Engineer: The target is the bacterial addiction module toxin RelE: MRIVETPVFSRRVAELLSDDEYRVLQLRLLHSPETGRVIVRTGGARKVRWALPRTGKSRGVRVIYYYAAADGVIYMLAAYAKTEQRDLTSSQKNALRMIIAGFVGLTGLASRLDTVSRANLHA

The starting antibody Fv, numbered sequentially along each chain, is: VH: EVQLVQSGAEVKKPGSSVKVSCKASGGGFSGYLYSWVRQAPGQGLEWMGGIAPISGATNYAQKFQGRVTITADESTSTAYMELSSLRSEDTAVYYCARAEPFNFALDSWGQGTLVTVSS VL: NFMLTQPHSVSESPGKTVTISCTRSSGSIGSENVYWYQQRPGSAPTTVIYRNSFRPSGVPDRFSGSIDSSSNSASLTISGLKTEDEADYYCQSHDSSDLSYVFGGGTKLTVL

Here is the predicted structure of the unmutated complex.
Amino acid sequence: MRIVETPVFSRRVAELLSDDEYRVLQLRLLHSPETGRVIVRTGGARKVRWALPRTGKSRGVRVIYYYAAADGVIYMLAAYAKTEQRDLTSSQKNALRMIIAGFVGLTGLASRLDTVSRANLHA
Amino acid sequence: EVQLVQSGAEVKKPGSSVKVSCKASGGGFSGYLYSWVRQAPGQGLEWMGGIAPISGATNYAQKFQGRVTITADESTSTAYMELSSLRSEDTAVYYCARAEPFNFALDSWGQGTLVTVSS
Amino acid sequence: NFMLTQPHSVSESPGKTVTISCTRSSGSIGSENVYWYQQRPGSAPTTVIYRNSFRPSGVPDRFSGSIDSSSNSASLTISGLKTEDEADYYCQSHDSSDLSYVFGGGTKLTVL
Repeated sequence: MRIVETPVFSRRVAELLSDDEYRVLQLRLLHSPETGRVIVRTGGARKVRWALPRTGKSRGVRVIYYYAAADGVIYMLAAYAKTEQRDLTSSQKNALRMIIAGFVGLTGLASRLDTVSRANLHA
Repeated sequence: EVQLVQSGAEVKKPGSSVKVSCKASGGGFSGYLYSWVRQAPGQGLEWMGGIAPISGATNYAQKFQGRVTITADESTSTAYMELSSLRSEDTAVYYCARAEPFNFALDSWGQGTLVTVSS
Repeated sequence: NFMLTQPHSVSESPGKTVTISCTRSSGSIGSENVYWYQQRPGSAPTTVIYRNSFRPSGVPDRFSGSIDSSSNSASLTISGLKTEDEADYYCQSHDSSDLSYVFGGGTKLTVL
């Protein structure tokens, strides 16, 4: 089991969590990769709420990730503070679905049948 | 800081095609979304389509469906937009722009590429 | 599909405050985030407001964004106007049905 970070996630998590705080989150996800709740209409993205117990300064962090169970990989996609955003918009969910389709090997099919796949994402 | 550097201005005849490049510096190319936005002289901004290089997924505005092809080359950190069957109405400055997947703000823009379509 | 409507032009004196409106034709303005871009002549646009009301680093705090659900509109407010604020301003949102970017028609701000 391994964790793969997008560059956007790596930058944001460094802004939001100390190295030690992020390591605790990594260990949780490696042991319990389905901890986060599935976000509907994203093709399987998960959101975990990560409160920082000891600093008193953190306002809570949200982490968006995709667990590719067949490959044993956790893709860390986004991190943001609770104060930046409450819920994902429909456009954000649809963008996640497009990105995640590439991880599950649907890129070639999605390219040929792109309109059909988009209609399903919007439903 | 990322920079988006586009290919130079082009003069084209009606019915031909143009392919504009957009090279990103500063790393992390496949973690971002890339859009193409055009602006006719004296007119507003018009979104044409975009690509997510990490998956290769594309999305096109309905107006350009069938005429525009957007691609990405991760090895060179370059996005491309090809517009075919050019008309005089396609004369515009063509911009590439970058967004983070969740913050859809187009936070970095290329310098623009003037494409002139004249008979 | 929807349109974003902006006034064609606005003007105001240095030191004063201007508000640029952005009205959504169908569906709720609050269903997707609104973004604002500044474009000076001969230059590419730059972001001045993202996700309705946030400023990127380097954008002065005299720029503010807001949403008004009763008028189904977004607004960009620029206080303490400076001559350097003279530019075109575009609002933008998303059509979630096809992931398209929808731009307003743009507003020319003149600082007299």

Analyst: Every structure and outcome here is computed by a prediction model, with nothing measured in a lab.

Engineer: Round 1 is VH F102L. The CDR-H3 phenylalanine packs against target Ile64, Ala78, Leu88, Gln92 and Leu96, with a backbone hydrogen bond to Gln92. What happens?

Analyst: The variant is predicted to bind better and becomes the parent, the design that further substitutions build on. Leucine trades target Ile64 for Tyr80 and keeps the rest. This largely hydrophobic pocket may fit a branched side chain more comfortably than a rigid ring.

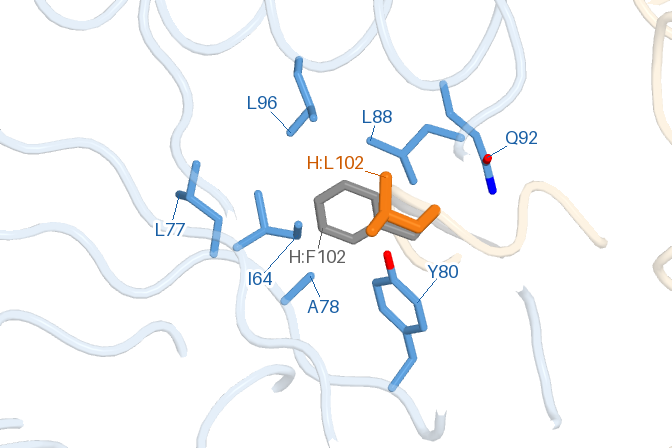
VH F102L near target Ile64, Tyr80 and Leu88, with the old side chain gray, the new one orange and target residues blue. Only one of the repeated predictions is pictured each time, with dashes for its possible hydrogen bonds; the discussion ignores those that don't recur across predictions.

Engineer: And VL L99V, where the CDR-L3 leucine touches target Ser91, Asn94, Ala95 and Met98?

Analyst: It outperforms the parent in silico and is kept. Valine gives up target Ser91, which VL His94 and Asp95 now contact. VH Ala52 gains target Met98, while VL Ser96 loses target Ser90. A shorter side chain perhaps lets neighboring loops settle against this helix.

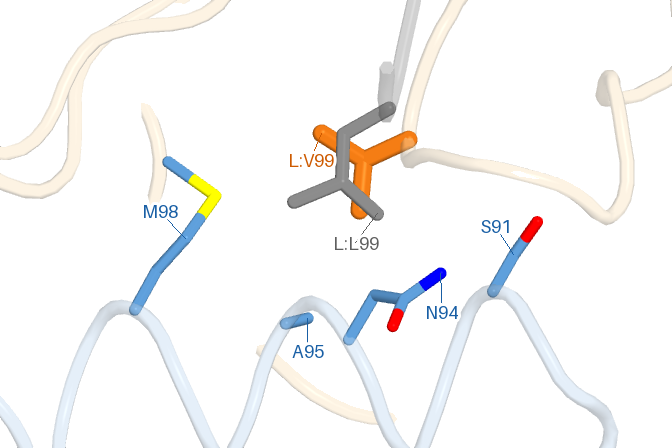
VL L99V beside target Ser91, Asn94, Ala95 and Met98.

Engineer: VH Y32V replaces a CDR-H1 tyrosine resting on target Val8. Does that matter?

Analyst: The prediction is about level, so the parent stays. Valine hardly reaches target Val8, and VH Pro101 loses it too, suggesting these contacts contribute little.

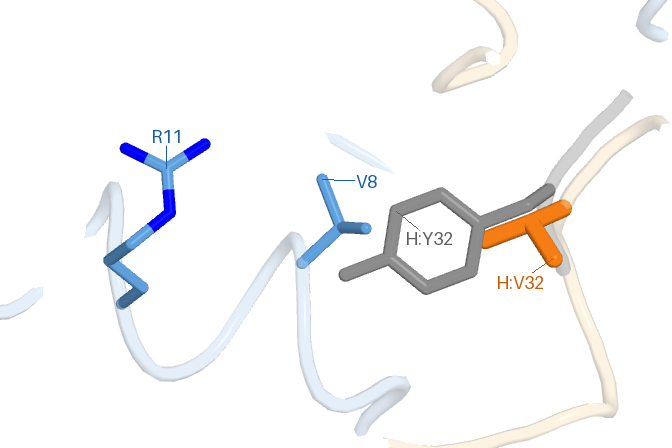
VH Y32V with target Val8 and Arg11.

Engineer: What about VH S55F? This CDR-H2 serine hydrogen-bonds to the backbone of target Met98 and touches Ala101.

Analyst: It is predicted to bind worse and is dropped. Phenylalanine reaches target Ile99 and Phe103 but cannot make the hydrogen bond. Among other shifts, VH Leu33 and Ile54 lose target Ile99, so the ring may also displace its neighbors.

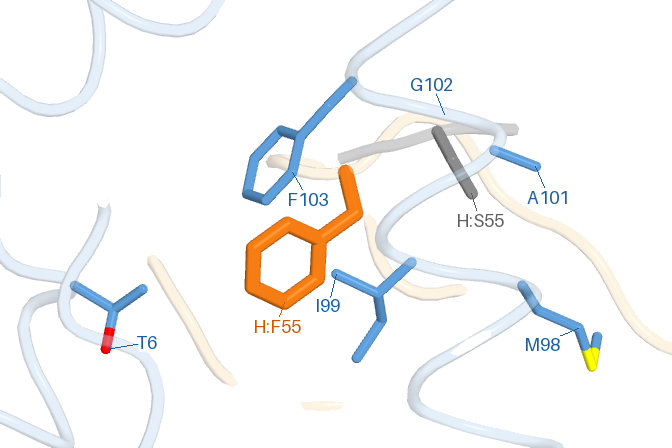
VH S55F near target Met98, Ile99, Ala101 and Phe103.

Engineer: Round 5 is VL E32N + H94Q. Glu32 in CDR-L1 hydrogen-bonds to target Thr89 and to Ser91's side chain and backbone. His94 in CDR-L3 lies against that serine.

Analyst: The pair underperforms in silico and is set aside. VL Gln94 still touches target Ser91, but VL Asn32 keeps only the bond to its side chain. The shorter, neutral amide probably anchors the start of the helix less well, though either substitution could contribute.

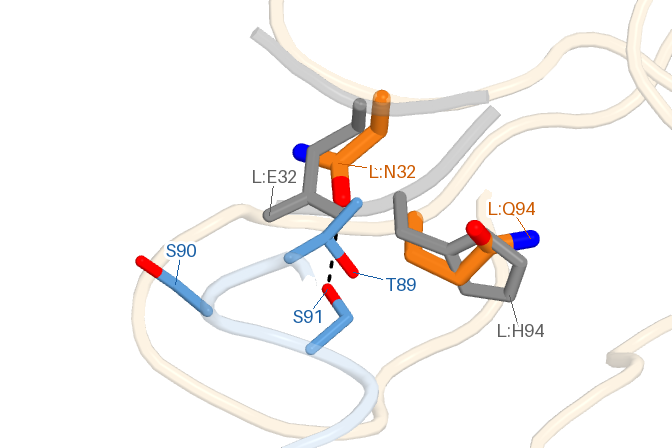
VL E32N + H94Q beside target Thr89, Ser90 and Ser91.

Engineer: How does VH Y32L + VL E32Y fare? The old tyrosine touches target Val8, and the glutamate bonds to target Thr89 and Ser91.

Analyst: Predicted binding is far worse, and the parent stands. No reliable pose emerges, so contacts cannot explain the result. Losing the glutamate's hydrogen bonds is a plausible cause, but it is not isolated here.

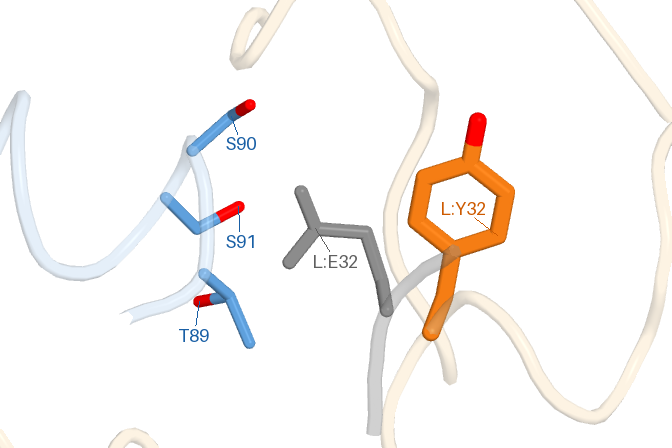
VL E32Y with target Thr89, Ser90 and Ser91.

Engineer: Take VH G31I + E100D. Gly31 in CDR-H1 grazes target Val8 and Ile99. Glu100 in CDR-H3 touches target Val8 and forms a salt bridge with Arg11.

Analyst: There is no clear change in silico, and neither is kept. Isoleucine reaches target Pro7, while the shorter aspartate holds Val8 but loses the salt bridge. With nearby packing shifting too, gains and losses may cancel, or each may be minor.

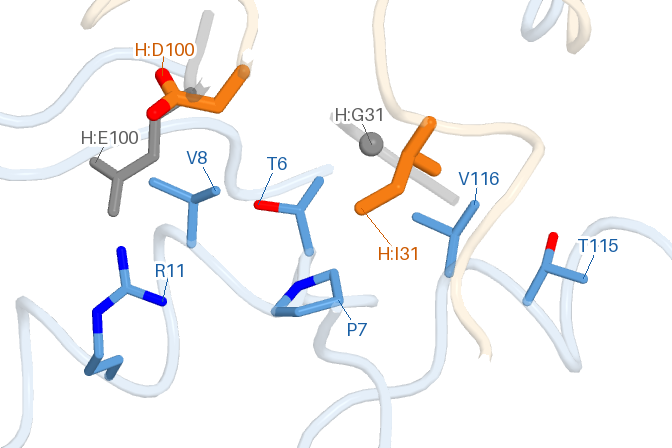
VH G31I + E100D near target Pro7, Val8 and Arg11.

Engineer: And VL S97N? That CDR-L3 serine bonds through its backbone to target Asn94.

Analyst: It is predicted to bind about as well as the parent, which stays. Asparagine makes the same bond, presumably because a backbone interaction depends little on the side chain.

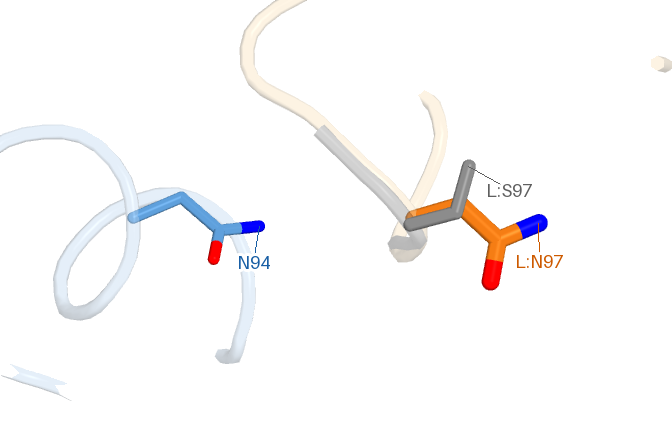
VL S97N beside target Asn94.

Engineer: Round 9 is VL R51N + D98N. Arg51 in CDR-L2 forms a salt bridge with target Glu84, and Asp98 in CDR-L3 makes a backbone hydrogen bond to target Ser91.

Analyst: This variant underperforms in silico and is discarded. VL Asn51 only brushes target Glu84 and Gln85, and VL Asn98 has no stable contact. Other contacts with target Ser91, Met98 and Ile99 also disappear. The lost charge pairing is a likely contributor, though the substitutions come together.

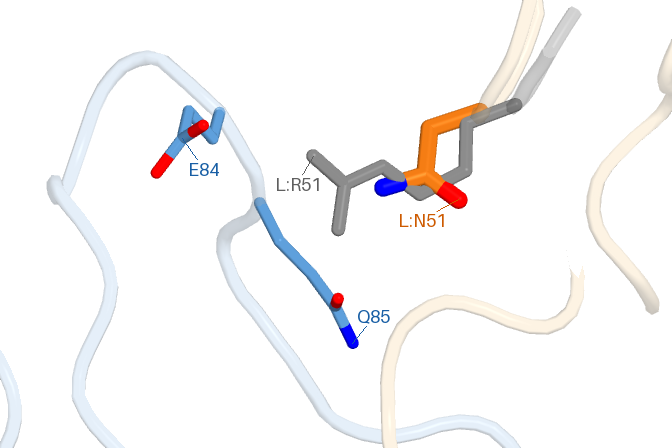
VL R51N with target Glu84 and Gln85.

Engineer: What does VH S30W do? The CDR-H1 serine scarcely meets target Pro7 and Leu113.

Analyst: Predicted binding is essentially unchanged, so serine stays. Tryptophan spreads over target Glu5, Thr6, Pro7, Leu113 and Leu121, but VH Ser55 loses its hydrogen bond, and VH Leu33 and Ala52 lose packing. Those losses may offset the added surface.

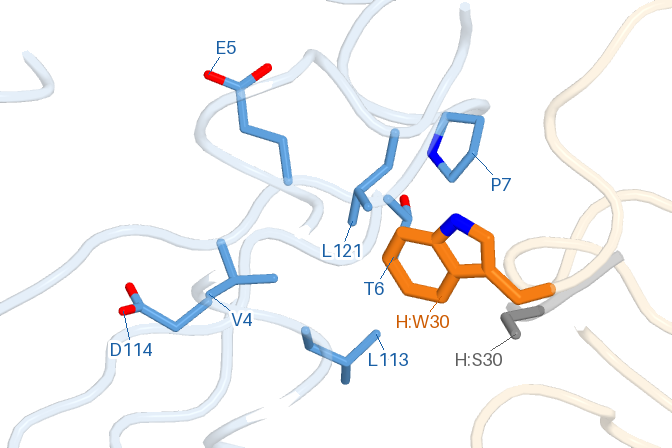
VH S30W near target Glu5, Thr6, Pro7, Leu113 and Leu121.

Engineer: And VL E32R, at the glutamate that bonds to target Thr89 and Ser91?

Analyst: It is predicted to bind far worse and is rejected. Arginine retains only a hydrogen bond to target Ser91, and VL His94 loses contact with that serine. A helix's first turn exposes backbone NH groups that suit a carboxylate. That preference would also fit the declines in the rounds with asparagine and tyrosine here.

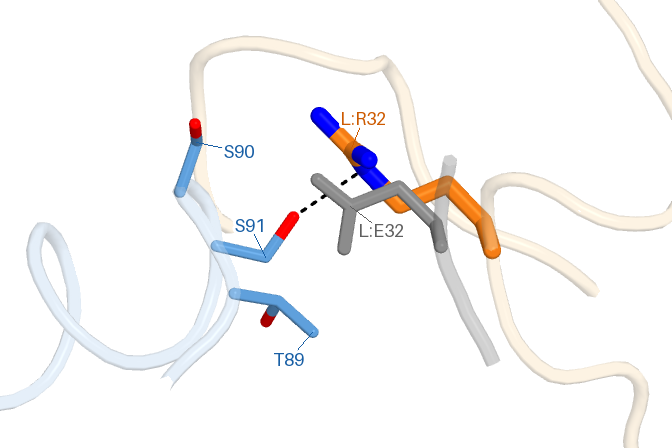
VL E32R beside target Thr89, Ser90 and Ser91.

Engineer: Round 12 is VH A57I + F104L. Ala57 in CDR-H2 touches target Met98, and Phe104 in CDR-H3 lies on target Ser91, Gln92 and Ala95.

Analyst: Together they outperform the parent in silico, and both carry forward. Isoleucine stays on target Met98, and leucine keeps Ser91 and Gln92 but releases Ala95. VH Leu33 moves from target Ile99 to Ala95, and VH Pro101 loses target Val8 and Ile99. Fuller cover of the methionine or an easier fit along the helix could explain it, but the contacts do not settle which.

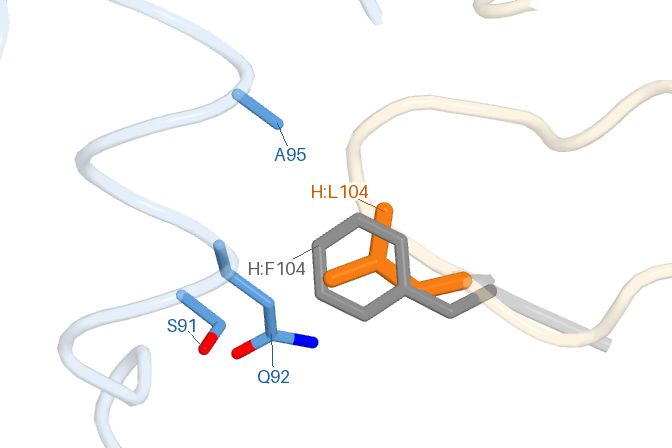
VH F104L with target Ser91, Gln92 and Ala95.

Engineer: What of VH G31F + VL H94L? The glycine only skims target Val8 and Ile99, and the histidine rests on target Ser91.

Analyst: The combination is predicted to bind better and becomes the parent. Phenylalanine packs against target Thr6, Pro7 and Phe103, while leucine keeps Ser91. VH Ile54 gains target Gly102, VH Pro101 regains target Ile99, and the VL Ser96 backbone bonds to target Asn94. The ring plausibly covers a nonpolar patch that glycine leaves open, but neither substitution can take sole credit.

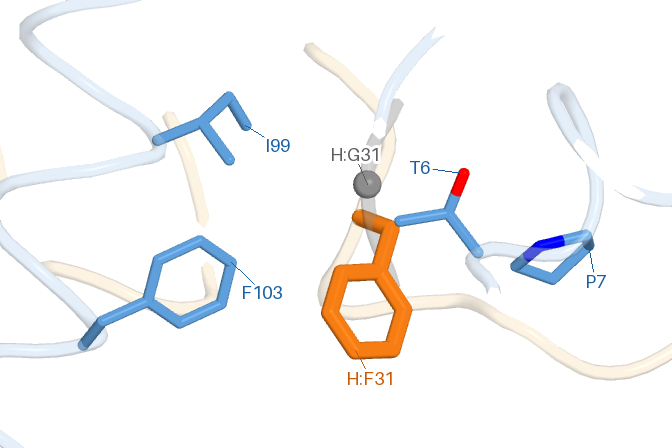
VH G31F near target Thr6, Pro7, Ile99 and Phe103.

Engineer: And VH Y32F + VL D98N? The tyrosine touches target Val8, and the aspartate's backbone bonds to target Ser91.

Analyst: They come out about even with the parent in silico and are not adopted. Both contacts persist, so the hydroxyl and the charge look dispensable. That points toward VL R51N as the main liability in round 9, although the parent differs.

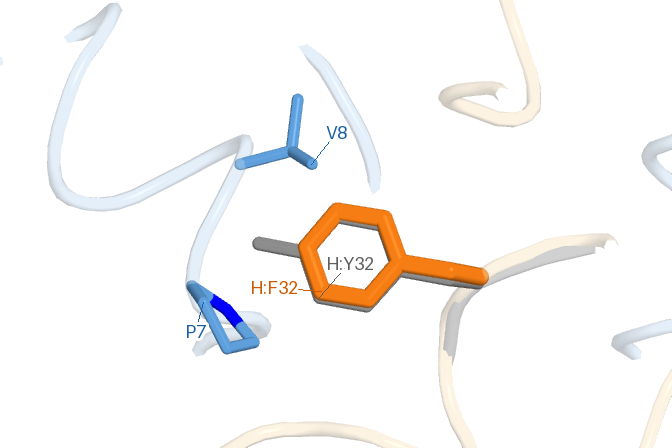
VH Y32F beside target Pro7 and Val8.

Engineer: Which design ranks highest overall?

Analyst: The round 13 design, carrying VH G31F + A57I + F102L + F104L and VL H94L + L99V. It is predicted to bind far better than the start, with a confidently modelled interface. Its sequence is: VH: EVQLVQSGAEVKKPGSSVKVSCKASGGGFSFYLYSWVRQAPGQGLEWMGGIAPISGITNYAQKFQGRVTITADESTSTAYMELSSLRSEDTAVYYCARAEPLNLALDSWGQGTLVTVSS VL: NFMLTQPHSVSESPGKTVTISCTRSSGSIGSENVYWYQQRPGSAPTTVIYRNSFRPSGVPDRFSGSIDSSSNSASLTISGLKTEDEADYYCQSLDSSDVSYVFGGGTKLTVL

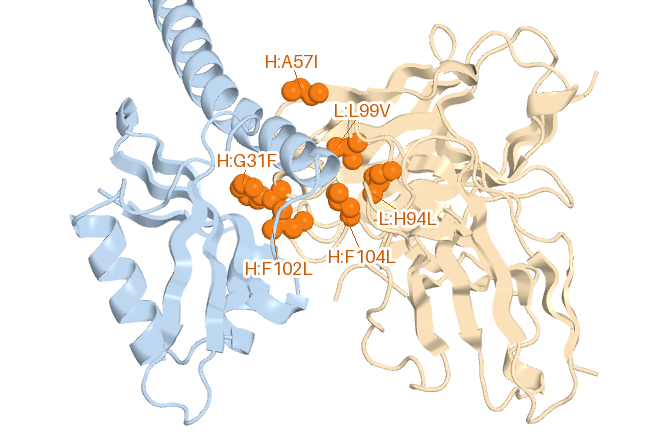
The whole final complex, with the target pale blue, the binder pale orange and side chains that differ from the start as orange spheres.

Engineer: What does this target want from a binder?

Analyst: The predictions favor moderately sized aliphatic side chains around the target helix running from Ser90 to Phe103. The clearest cases are VH Leu102, in the pocket by target Tyr80 and Leu96, and VL Val99, against target Ala95 and Met98. VH Ile57, VH Leu104, VL Leu94 and the aromatic VH Phe31 are favored too, though only as members of pairs.

They also favor keeping the polar anchors: above all VL Glu32 at target Thr89 and Ser91, then the small VH Ser55 at the target Met98 backbone, and probably VL Arg51 opposite target Glu84. VH position 32 and VL positions 97 and 98 appear more tolerant. The predictions argue against a positive charge at VL 32, a bulky ring at VH 55, and adding surface at the expense of existing hydrogen bonds.